# Substitutions in a nanobody against a Coccolithovirus kinase-domain protein

A phenylalanine stood at the end of a short helical run of aromatic residues on the target, a protein kinase domain-containing protein from Coccolithovirus. It offered a binder both a ring to lean against and a backbone carbonyl to hydrogen-bond with. The binder was a nanobody of 113 residues. All complexes described here were modeled, and all outcomes were computed from those models rather than measured.

Target sequence, possibly one domain of the protein: MSTNSYVSQIIVLTDAIITDCTPFTSGGHSSIYTGKVNMKGSMTQNVIVKYLTNDFYTEGENEVRFAREQFRHPNITEIIAAETTPIGTYICMPIYARSMADVIYSTDPINDRLRLMSELIAALSHLHNNSFVHRDIKPENIMLTSQRKVVLIDFSLSGLIQPGEVEEFAPHAEWYRGPEYYFHEQNDPMKADIWALGMTLIEFDTRKPILSHAPNRTYCTYLSKLVYPVPLNDTSGRDHFIYQRLVNGNGTLPFKEMNNLLCINPKLRTC

Starting nanobody: DVQLQASGGGSVQAGGSLRLSCVASQNVDDFVSVGWYRQVPGSQRERVALIFVDVIKYAGSVEGRFTISRDNAKNSIYLQMNNLKPEDSAVYYCRAIDSKLYWGQGTQVTVSS

A model of the two together, with the target as the first chain:
């Protein structure tokens, strides 16, 4: 006798209908499904469906606001549908092949590091030039398409910010936090994004998650040794060669661009 | 949740000394950053002294006069303030960071000329 191993879900949004949700994975704030979306009168598309319960209302609203900005950039995810409902927030996005985190832990060859760095810098520069910050740059939030393009995803902590605006608390993952977080009460979230990109690129370049599984104290001990030979209040604009110190002979990315991302003084840090 | 309790403020004549104490509800070795900040009404908090792991930094206005330290056995962070000046008058706050950031309650320091 047939068993019903399929459970049909129909989720009706204002401008879209979501069907065929099948559990795929989960994130820190969300449940992830594969599914289908039909946008009023359009063909049904295969999509990733991200669902955030009302426990993560703020994160869901940030994603909806991101969707309304309609960034059009080849290295920033398109949001196909996004809506907060009484039972939570639904976000539909394209299916991507794998994350940068998946690549770091694989044995597959990586032959395009320079292009991937350039694409990520372009994506982040585009956000920042539009007064938008990501606040959660890390390998898990960078997807690779089947054509090996990088795409920045997960805008659950994102938002608009005025240039030079600072925040008391930055919601960055611990070991992607810049030195200024530990030395200043306030952080410039654009400069925090840039540091997190630099750390992400080191992990990708070296494929050594040297600090990513370590306790926060291990990262902070390493970070304190990076800044120790350099005055933290240095305004000279000189490069402190942080990238070279971190990769210890294992890096292949251009020194100038990487040291611009990993400048200890946030005022001098740039994409 | 971690609690920080600051004490040791008071009134003192210019040239005098005070020692501020901040007692944590956990071992102070578990923090990656500890520090003292101060605020006068109408201004932003300013960093006075900081220990980040084993790097120590002071504001230029207090360097040579103030000393930050910690005592792991007493779960305490100290600020020894010598040769106090009227411009050191402020509410002083301790701050600590592990994976999260914690502030203590303020303690008033008043330096008379």
């Amino acid at each position: 006798m047939s068993t019903n191993s399929y459970v049909s879900q129909i989720i009706v949004l204002t401008d879209a209908i979501i069907t065929d949700c099948t559990p795929f994975t989960s994130g820190g704030h969300s449940s992830i499904y594969t599914g289908k979306v039909n946008m009023k009168g359009s063909m049904t598309q295969n999509v990733i469906v991200k669902y955030l319960t009302n426990d993560f209302y703020t994160e869901g609203e940030n994603e909806v606001r991101f969707a309304r900005e309609q960034f059009r950039h080849p290295n920033i995810t398109e949001i196909i549908a996004a809506e907060t409902t009484p039972i939570g927030t639904y976000i539909c996005m394209p299916i991507y092949a794998r994350s940068m985190a998946d690549v770091i832990y694989s044995t597959d060859p990586i032959n395009d590091r320079l292009r991937l760095m350039s694409e990520l810098i372009a994506a982040l520069s585009h956000l920042h030039n539009n007064s938008f910050v990501h606040r959660d740059i890390k390998p898990e939030n960078i997807m690779l398409t089947s054509q090996r393009k990088v795409v920045l995803i997960d805008f659950s902590l994102s938002g608009l910010i005025q240039p030079g605006e600072v925040e008391e608390f930055a919601p960055h993952a611990e070991w992607y936090r810049g030195p200024e977080y530990y030395f200043h009460e306030q952080n410039d979230p654009m400069k925090a994004d840039i540091w997190a990109l630099g750390m992400t690129l080191i992990e990708f370049d070296t494929r050594k998650p040297i600090l990513s599984h370590a306790p926060n104290r291990t990262y902070c001990t390493y970070l304190s040794k990076l800044v120790y030979p350099v005055p933290l209040n240095d305004t000279s604009g000189r490069d402190h060669f942080i990238y070279q110190r971190l990769v210890n002979g294992n890096g292949t990315l251009p020194f100038k661009e990487m040291n611009n991302l990993l400048c200890i003084n946030p005022k001098l840090r740039t994409c | 949740d971690v609690q920080l309790q600051a004490s040791g403020g008071g009134s003192v004549q210019a040239g005098g000394s005070l020692r501020l104490s901040c007692v944590a509800s956990q071992n102070v070795d578990d923090f990656v950053s500890v520090g003292w900040y101060r605020q006068v009404p109408g201004s932003q908090r300013e960093r006075v002294a900081l220990i980040f792991v084993d790097v120590i930094k002071y504001a230029g206005s207090v360097e040579g006069r103030f000393t930050i330290s910690r005592d792991n056995a007493k779960n305490s962070i100290y600020l020894q303030m010598n040769n106090l000046k009227p411009e050191d008058s402020a509410v002083y706050y301790c701050r600590a960071i592990d994976s999260k950031l914690y502030w203590g309650q303020g303690t008033q320091v008043t330096v008379s000329s």

Numbering runs sequentially along each chain instead of following an antibody scheme, and every residue mentioned with a number above 113 belongs to the target. The phenylalanine was Phe183, which followed Tyr181 and Tyr182 and preceded a loop bearing His184 and Glu185. A neighboring helical stretch supplied Arg217, Cys220 and Ser224, with Tyr228 just beyond. All three of the nanobody's binding loops, CDR1, CDR2 and CDR3, touched this site. Each design was built from and compared with the best so far, called the reference, which was initially the starting nanobody.

## Leucine in place of Phe52

The first design put leucine in place of Phe52 in CDR2. The original ring lay against the target's Tyr182, Phe183, Cys220, Leu223 and Ser224, bridging the two helical stretches.

The substitution was predicted to be deleterious and was not kept. The variant could not be placed reliably on the target, so its contacts were unknown. Leucine is hydrophobic but smaller and not flat, and probably could not fill the space as the ring had.

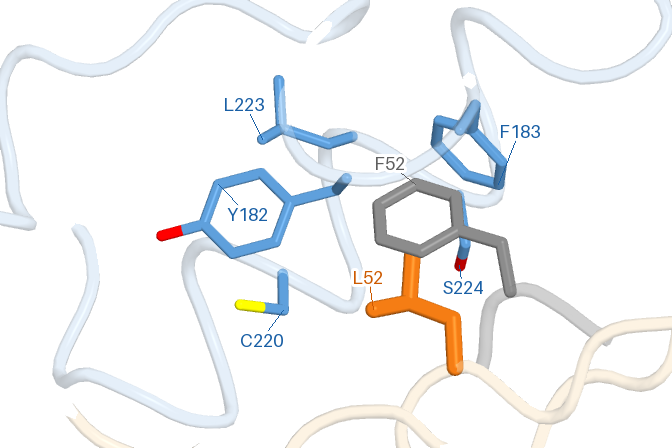
Leucine in place of Phe52 near the target's Tyr182, Phe183 and Cys220, with the old side chain gray, the new one orange and target residues blue. Each close-up shows one of several predicted models, with close polar atoms joined by dashes; only those that persist from model to model count as bonds in the text.

## Serine at 52 and isoleucine at 95

Serine in place of Phe52 was combined with isoleucine in place of Arg95, a CDR3 residue that hydrogen-bonded to the backbone of the target's His184.

The pair was predicted to be strongly deleterious, and the reference stood. No dependable binding arrangement emerged. Serine offers little nonpolar surface and an isoleucine side chain cannot donate a hydrogen bond, so either could have been responsible.

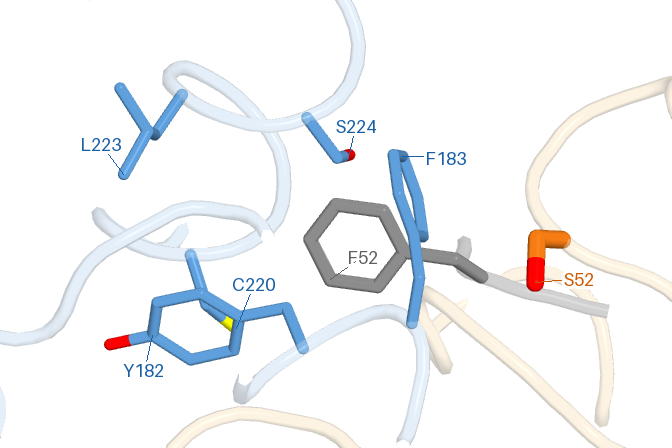
Serine in place of Phe52, shown with the target's Tyr182, Phe183, Cys220, Leu223 and Ser224.

## Glycine at 33 and tryptophan at 52

This design had glycine in place of Ser33, which hydrogen-bonded from CDR1 to the backbone of the target's Tyr182, and tryptophan in place of the bridging Phe52.

A strongly deleterious effect was predicted, and both were discarded. The model left the nanobody's position uncertain. The double ring may have been too large, or glycine may have loosened CDR1.

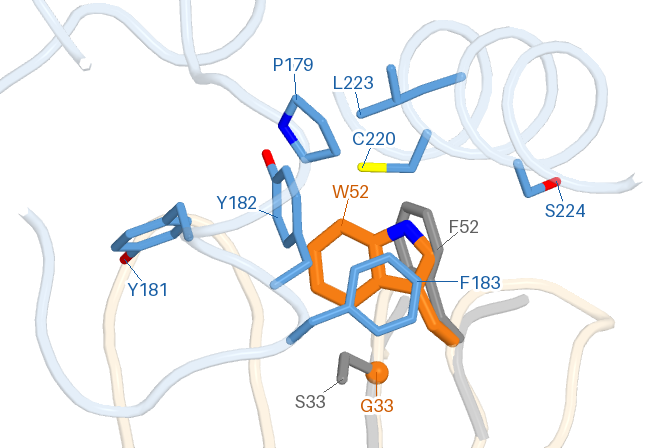
Tryptophan in place of Phe52 and glycine in place of Ser33, laid onto the reference pose near the target's Tyr182, Phe183 and Cys220.

## Tyrosine at 52 and 101

Tyrosine was introduced in place of Phe52 and also in place of Leu101, a CDR3 residue that rested against the target's Phe169.

This combination, too, was predicted to be strongly deleterious and was dropped. It gave no trustworthy complex. Tyrosine adds only a hydroxyl to phenylalanine, but burying that group without a partner is costly. This was a possible cause, although the substitution at 101 could equally have contributed.

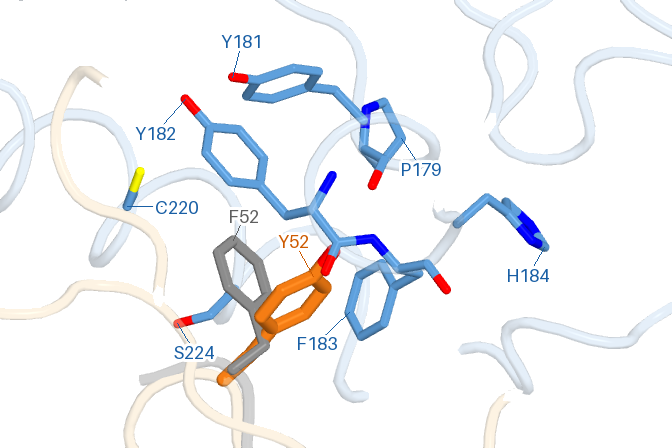
Tyrosine in place of Phe52, laid onto the reference pose among the target's Tyr181, Tyr182, Phe183 and Cys220.

## Lysine at 50 and 95

Lysine went in place of Leu50, which lay against the target's Phe183 from CDR2, and in place of Arg95, the partner of the His184 backbone.

The prediction was strongly deleterious, leaving the reference unchanged. The binding mode was unresolved. Lysine at 50 brought charge to a nonpolar contact, while at 95 it kept the charge but lacked arginine's reach and broad hydrogen-bonding group. Either might have mattered.

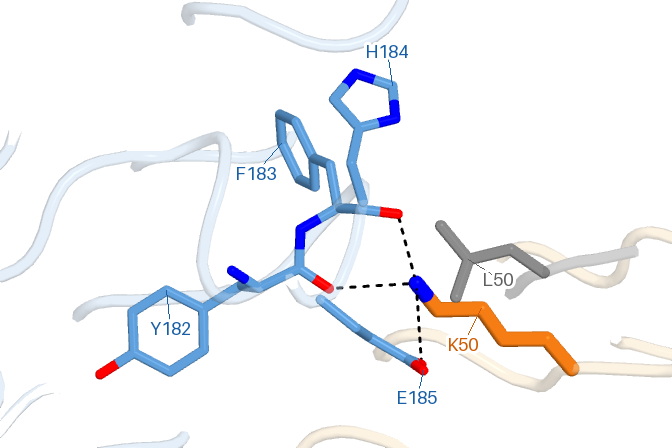
Lysine in place of Leu50 beside the target's Tyr182, Phe183, His184 and Glu185.

## Methionine in place of Ser33

A single substitution put methionine in place of Ser33, the CDR1 residue bonded to the target's Tyr182 backbone.

It was predicted to be neutral and was not adopted. Methionine only grazed Tyr182, and the hydrogen bond was gone. That bond therefore seemed dispensable, at least when a flexible side chain took serine's place.

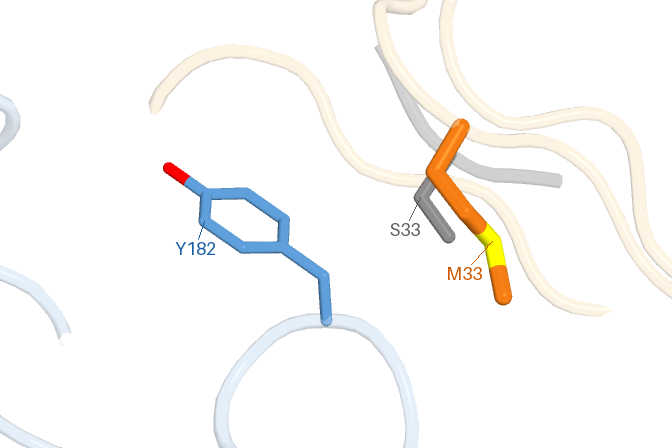
Methionine in place of Ser33 next to the target's Tyr182.

## Methionine at 32, tyrosine at 50 and leucine at 57

Methionine in place of Val32 altered a CDR1 residue nestled against the target's Tyr182, Arg217 and Cys220. It came with tyrosine in place of Leu50 and leucine in place of Lys57, CDR2 residues that touched Phe183 firmly and faintly, respectively.

Together they were predicted to be strongly deleterious, and none was retained. No convincing placement was found. Larger side chains at 32 and 50 may have crowded surfaces that already fitted closely.

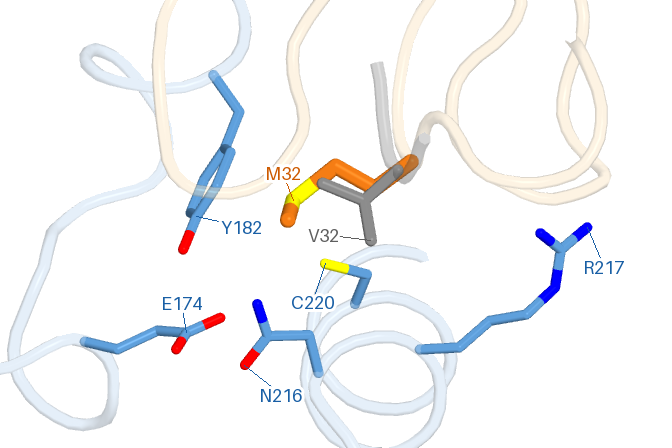
Methionine in place of Val32 near the target's Tyr182, Arg217 and Cys220.

## Tyrosine at 30, aspartate at 50 and threonine at 52

Tyrosine in place of Asp30 changed a CDR1 position with no lasting target contact. Aspartate in place of Leu50 and threonine in place of Phe52 changed residues that both lay against the target's Phe183.

The design was predicted to be strongly deleterious and was set aside. Its orientation on the target remained in doubt. Exchanging hydrophobic neighbors of Phe183 for short polar groups was the likeliest explanation.

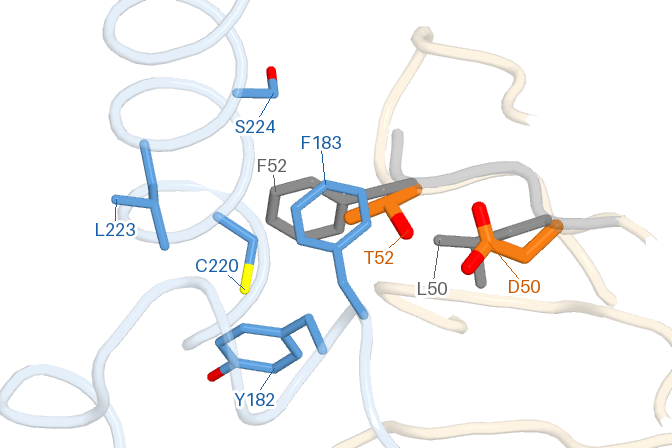
Threonine in place of Phe52 and aspartate in place of Leu50, laid onto the reference pose by the target's Tyr182, Phe183 and Cys220.

## Tyrosine at 29 and 57, glutamate at 54

This design carried tyrosine in place of Asp29, whose backbone hydrogen-bonded from CDR1 to the target's Arg217. In CDR2 it had glutamate in place of Asp54, which had no steady partner, and tyrosine in place of Lys57, which brushed Phe183.

The set was predicted to be beneficial and became the reference. Tyr29 kept the backbone bond, and Glu54 still made no steady contact. Tyr57 settled against Phe183, and the nanobody's framework residue Tyr37 gained a hydrogen bond to the Phe183 backbone. Fuller enclosure of that target residue plausibly explained the gain, although no substitution was tested alone.

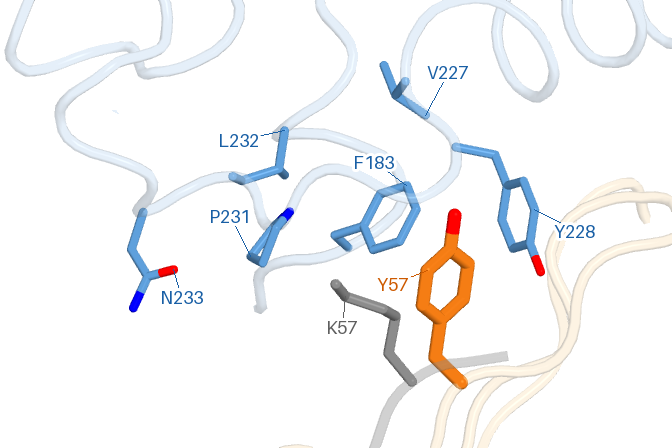
Tyrosine in place of Lys57 with the target's Phe183, Val227 and Tyr228.

## Tryptophan at 52 and proline at 55

Tryptophan in place of Phe52, the bridging ring, was now paired with proline in place of Val55, a CDR2 residue touching the target's Tyr228.

These substitutions were predicted to be strongly deleterious and were not carried forward. The complex could not be modeled with confidence. Excess bulk at 52 was again a candidate, but proline could also have distorted the loop.

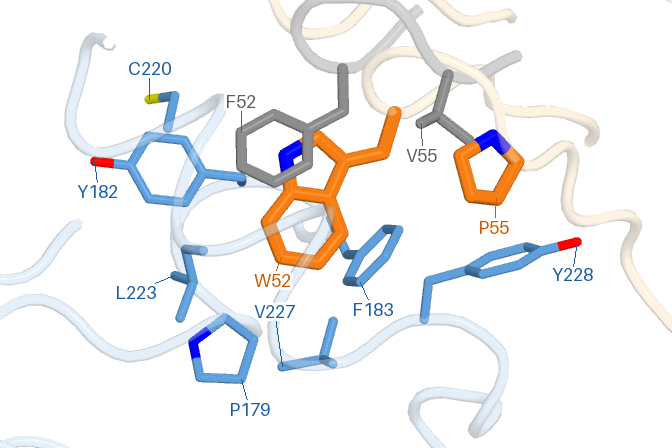
Tryptophan in place of Phe52 and proline in place of Val55 near the target's Tyr182, Phe183 and Tyr228.

## Threonine at 55 and isoleucine at 57

Threonine in place of Val55 added a hydroxyl beside the target's Tyr228, and isoleucine in place of Tyr57 removed the ring lying against Phe183.

The result was predicted to be deleterious, so the reference was retained. Thr55 still met Tyr228, and Ile57 reached both Phe183 and Tyr228. Elsewhere, the nanobody's Ser33 lost its bond to Tyr182, and its Ser99 lost close contact with Glu174. The local contacts did not explain the decline, which may have reflected a small shift of the whole nanobody.

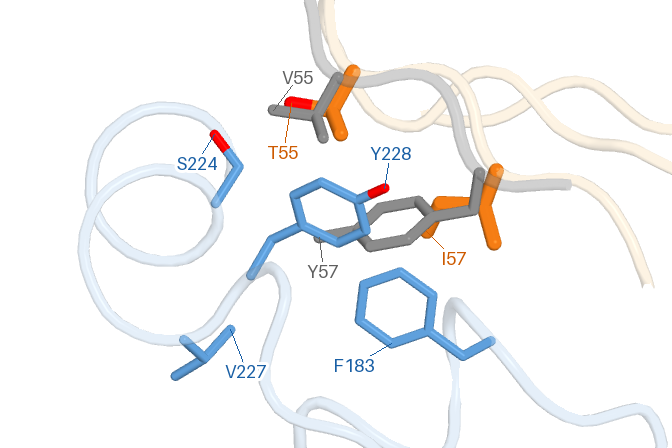
Isoleucine in place of Tyr57 and threonine in place of Val55 beside the target's Phe183 and Tyr228.

## Lysine in place of Leu101

Lysine was placed in CDR3 in place of Leu101, which in the current reference made only glancing contact with the target's Glu168 and Tyr181.

The substitution was predicted to be beneficial, and this design became the reference. Lys101 lay along Tyr181 and hydrogen-bonded to the backbones of Tyr181 and His184. In the nanobody's framework, Gln44 gained a bond to Gln186 and the Arg45 backbone gained one to Glu185, while Arg47 lost its bond to Phe183. Lysine probably suited the position because its hydrocarbon stem could contact the ring while its amino group reached carbonyl oxygens that leucine could not satisfy.

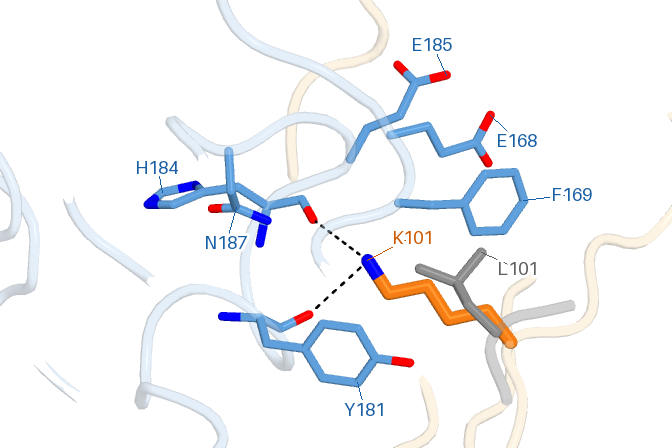
Lysine in place of Leu101 among the target's Glu168, Tyr181, His184 and Glu185.

## Tyrosine at 30 and tryptophan at 33

CDR1 received tyrosine in place of Asp30 and tryptophan in place of Ser33. In this reference the old residues only skimmed the target's Arg217 and Tyr182, respectively.

The pair was predicted to be strongly deleterious and was rejected. Tyr30 found no stable partner, whereas Trp33 pressed against Tyr182 and bonded to its backbone. The nanobody's Tyr37 switched from the Phe183 backbone to Glu185, Arg95 formed a salt bridge with Glu185, and Arg47 regained its bond to Phe183. The recently acquired bonds of Gln44 and Arg45 disappeared. The bulky tryptophan may have forced a less favorable fit despite the new contacts.

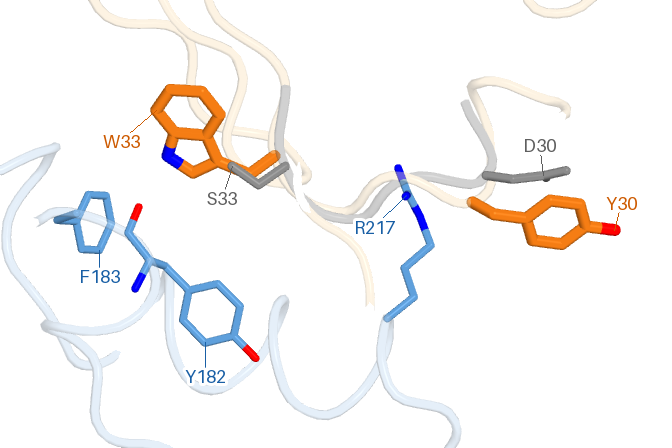
Tryptophan in place of Ser33 and tyrosine in place of Asp30 with the target's Tyr182, Phe183 and Arg217.

## Lysine in place of Asp98

Lysine in place of Asp98 reversed the charge of a CDR3 residue whose backbone hydrogen-bonded to the target's Asn216.

The reversal was predicted to be neutral, and aspartate stayed. Lys98 made only fleeting contact with Glu174, Arg177 and Asn216. Neither the charge nor the backbone bond appeared decisive here.

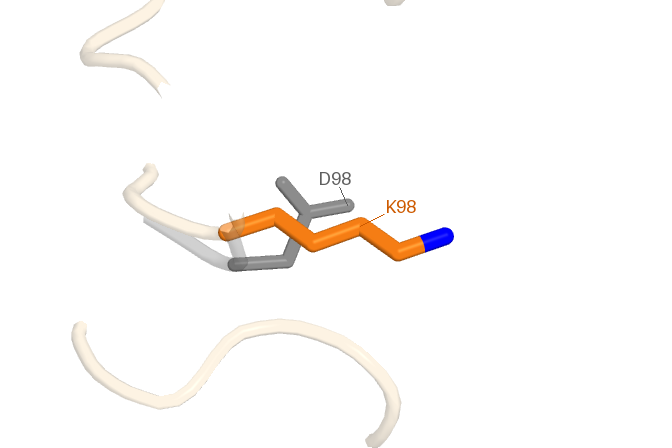
Lysine in place of Asp98, with no target residue near enough to be drawn.

## Tryptophan at 55, threonine at 95 and phenylalanine at 97

Tryptophan in place of Val55 enlarged the side chain facing the target's Tyr228. In CDR3, threonine went in place of Arg95, now bonded to the Tyr182 backbone, and phenylalanine in place of Ile97, which leaned on Tyr182.

The combination was predicted to be strongly deleterious, and the reference held. No reliable pose was obtained. Disturbing both CDR3 partners of Tyr182 may have been enough, so the design said little about tryptophan at 55.

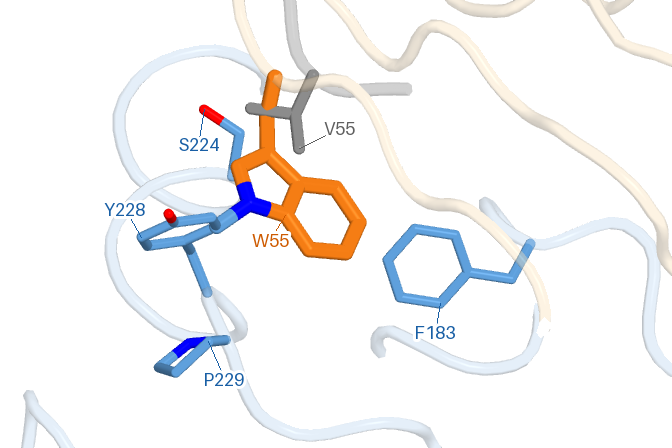
Tryptophan in place of Val55 near the target's Ser224, Tyr228 and Pro229.

## Tyrosine at 55 and glutamate at 98

Tyrosine in place of Val55, the neighbor of the target's Tyr228, was combined with glutamate in place of Asp98, whose backbone bonded to Asn216.

The pair was predicted to be strongly beneficial and became the reference. Tyr55 spread across Ser224, Lys225 and Tyr228, while Glu98 preserved the backbone bond. The nanobody's Ser99 gained hydrogen bonds to Glu174 and Tyr181, and Lys101 gained one to the Glu185 backbone, although Gln44 lost its bond to Gln186. The broader coverage by tyrosine was a likely contributor, but glutamate may also have helped CDR3 settle.

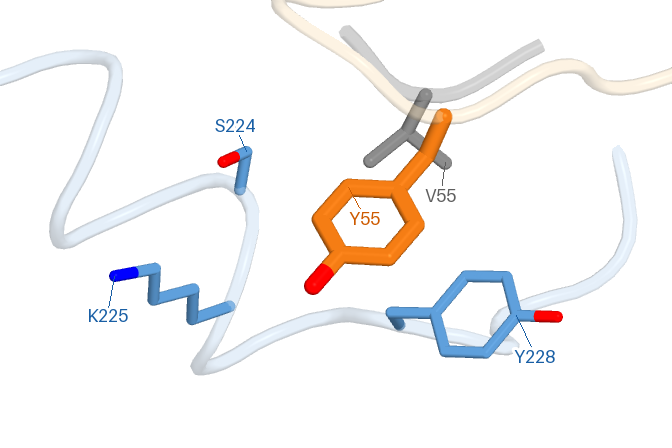
Tyrosine in place of Val55 against the target's Ser224, Lys225 and Tyr228.

## The resulting nanobody

That design was the best overall. It carried Tyr29, Glu54, Tyr55, Tyr57, Glu98 and Lys101, had a confidently modeled interface, and was predicted to be a large improvement on the start.

Final nanobody: DVQLQASGGGSVQAGGSLRLSCVASQNVYDFVSVGWYRQVPGSQRERVALIFVEYIYYAGSVEGRFTISRDNAKNSIYLQMNNLKPEDSAVYYCRAIESKKYWGQGTQVTVSS

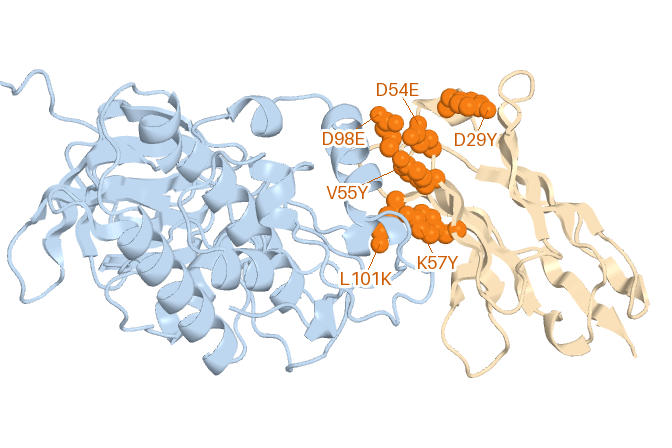
The final complex, with the target pale blue, the nanobody pale orange and side chains differing from the start as orange spheres.

## What the predictions favored

The predictions favored a close-fitting nonpolar center around the target's Tyr182, Phe183 and Cys220, supplied by the nanobody's Val32, Leu50, Phe52 and Ile97. Every design that replaced Phe52 fared worse, although only leucine was tested alone. Designs altering the other three, or Arg95, also fared poorly, always with several substitutions at once.

Gains came around that center. They accompanied tyrosine at binder position 55, over the target's Ser224, Lys225 and Tyr228, and at 57, against Phe183. The best isolated evidence was for lysine at 101, a long hydrogen-bond donor reaching the target backbone from Tyr181 to Glu185. Binder positions 29 and 98 bonded through their backbones and tolerated different side chains, and 33 accepted serine or methionine.

On this evidence, a binder should keep phenylalanine at 52 and arginine at 95, avoid charge at 50 and added bulk in the center, and treat tryptophan at 33 with caution. The predictions favored extending the rim with aromatic rings and donors to the target's exposed backbone.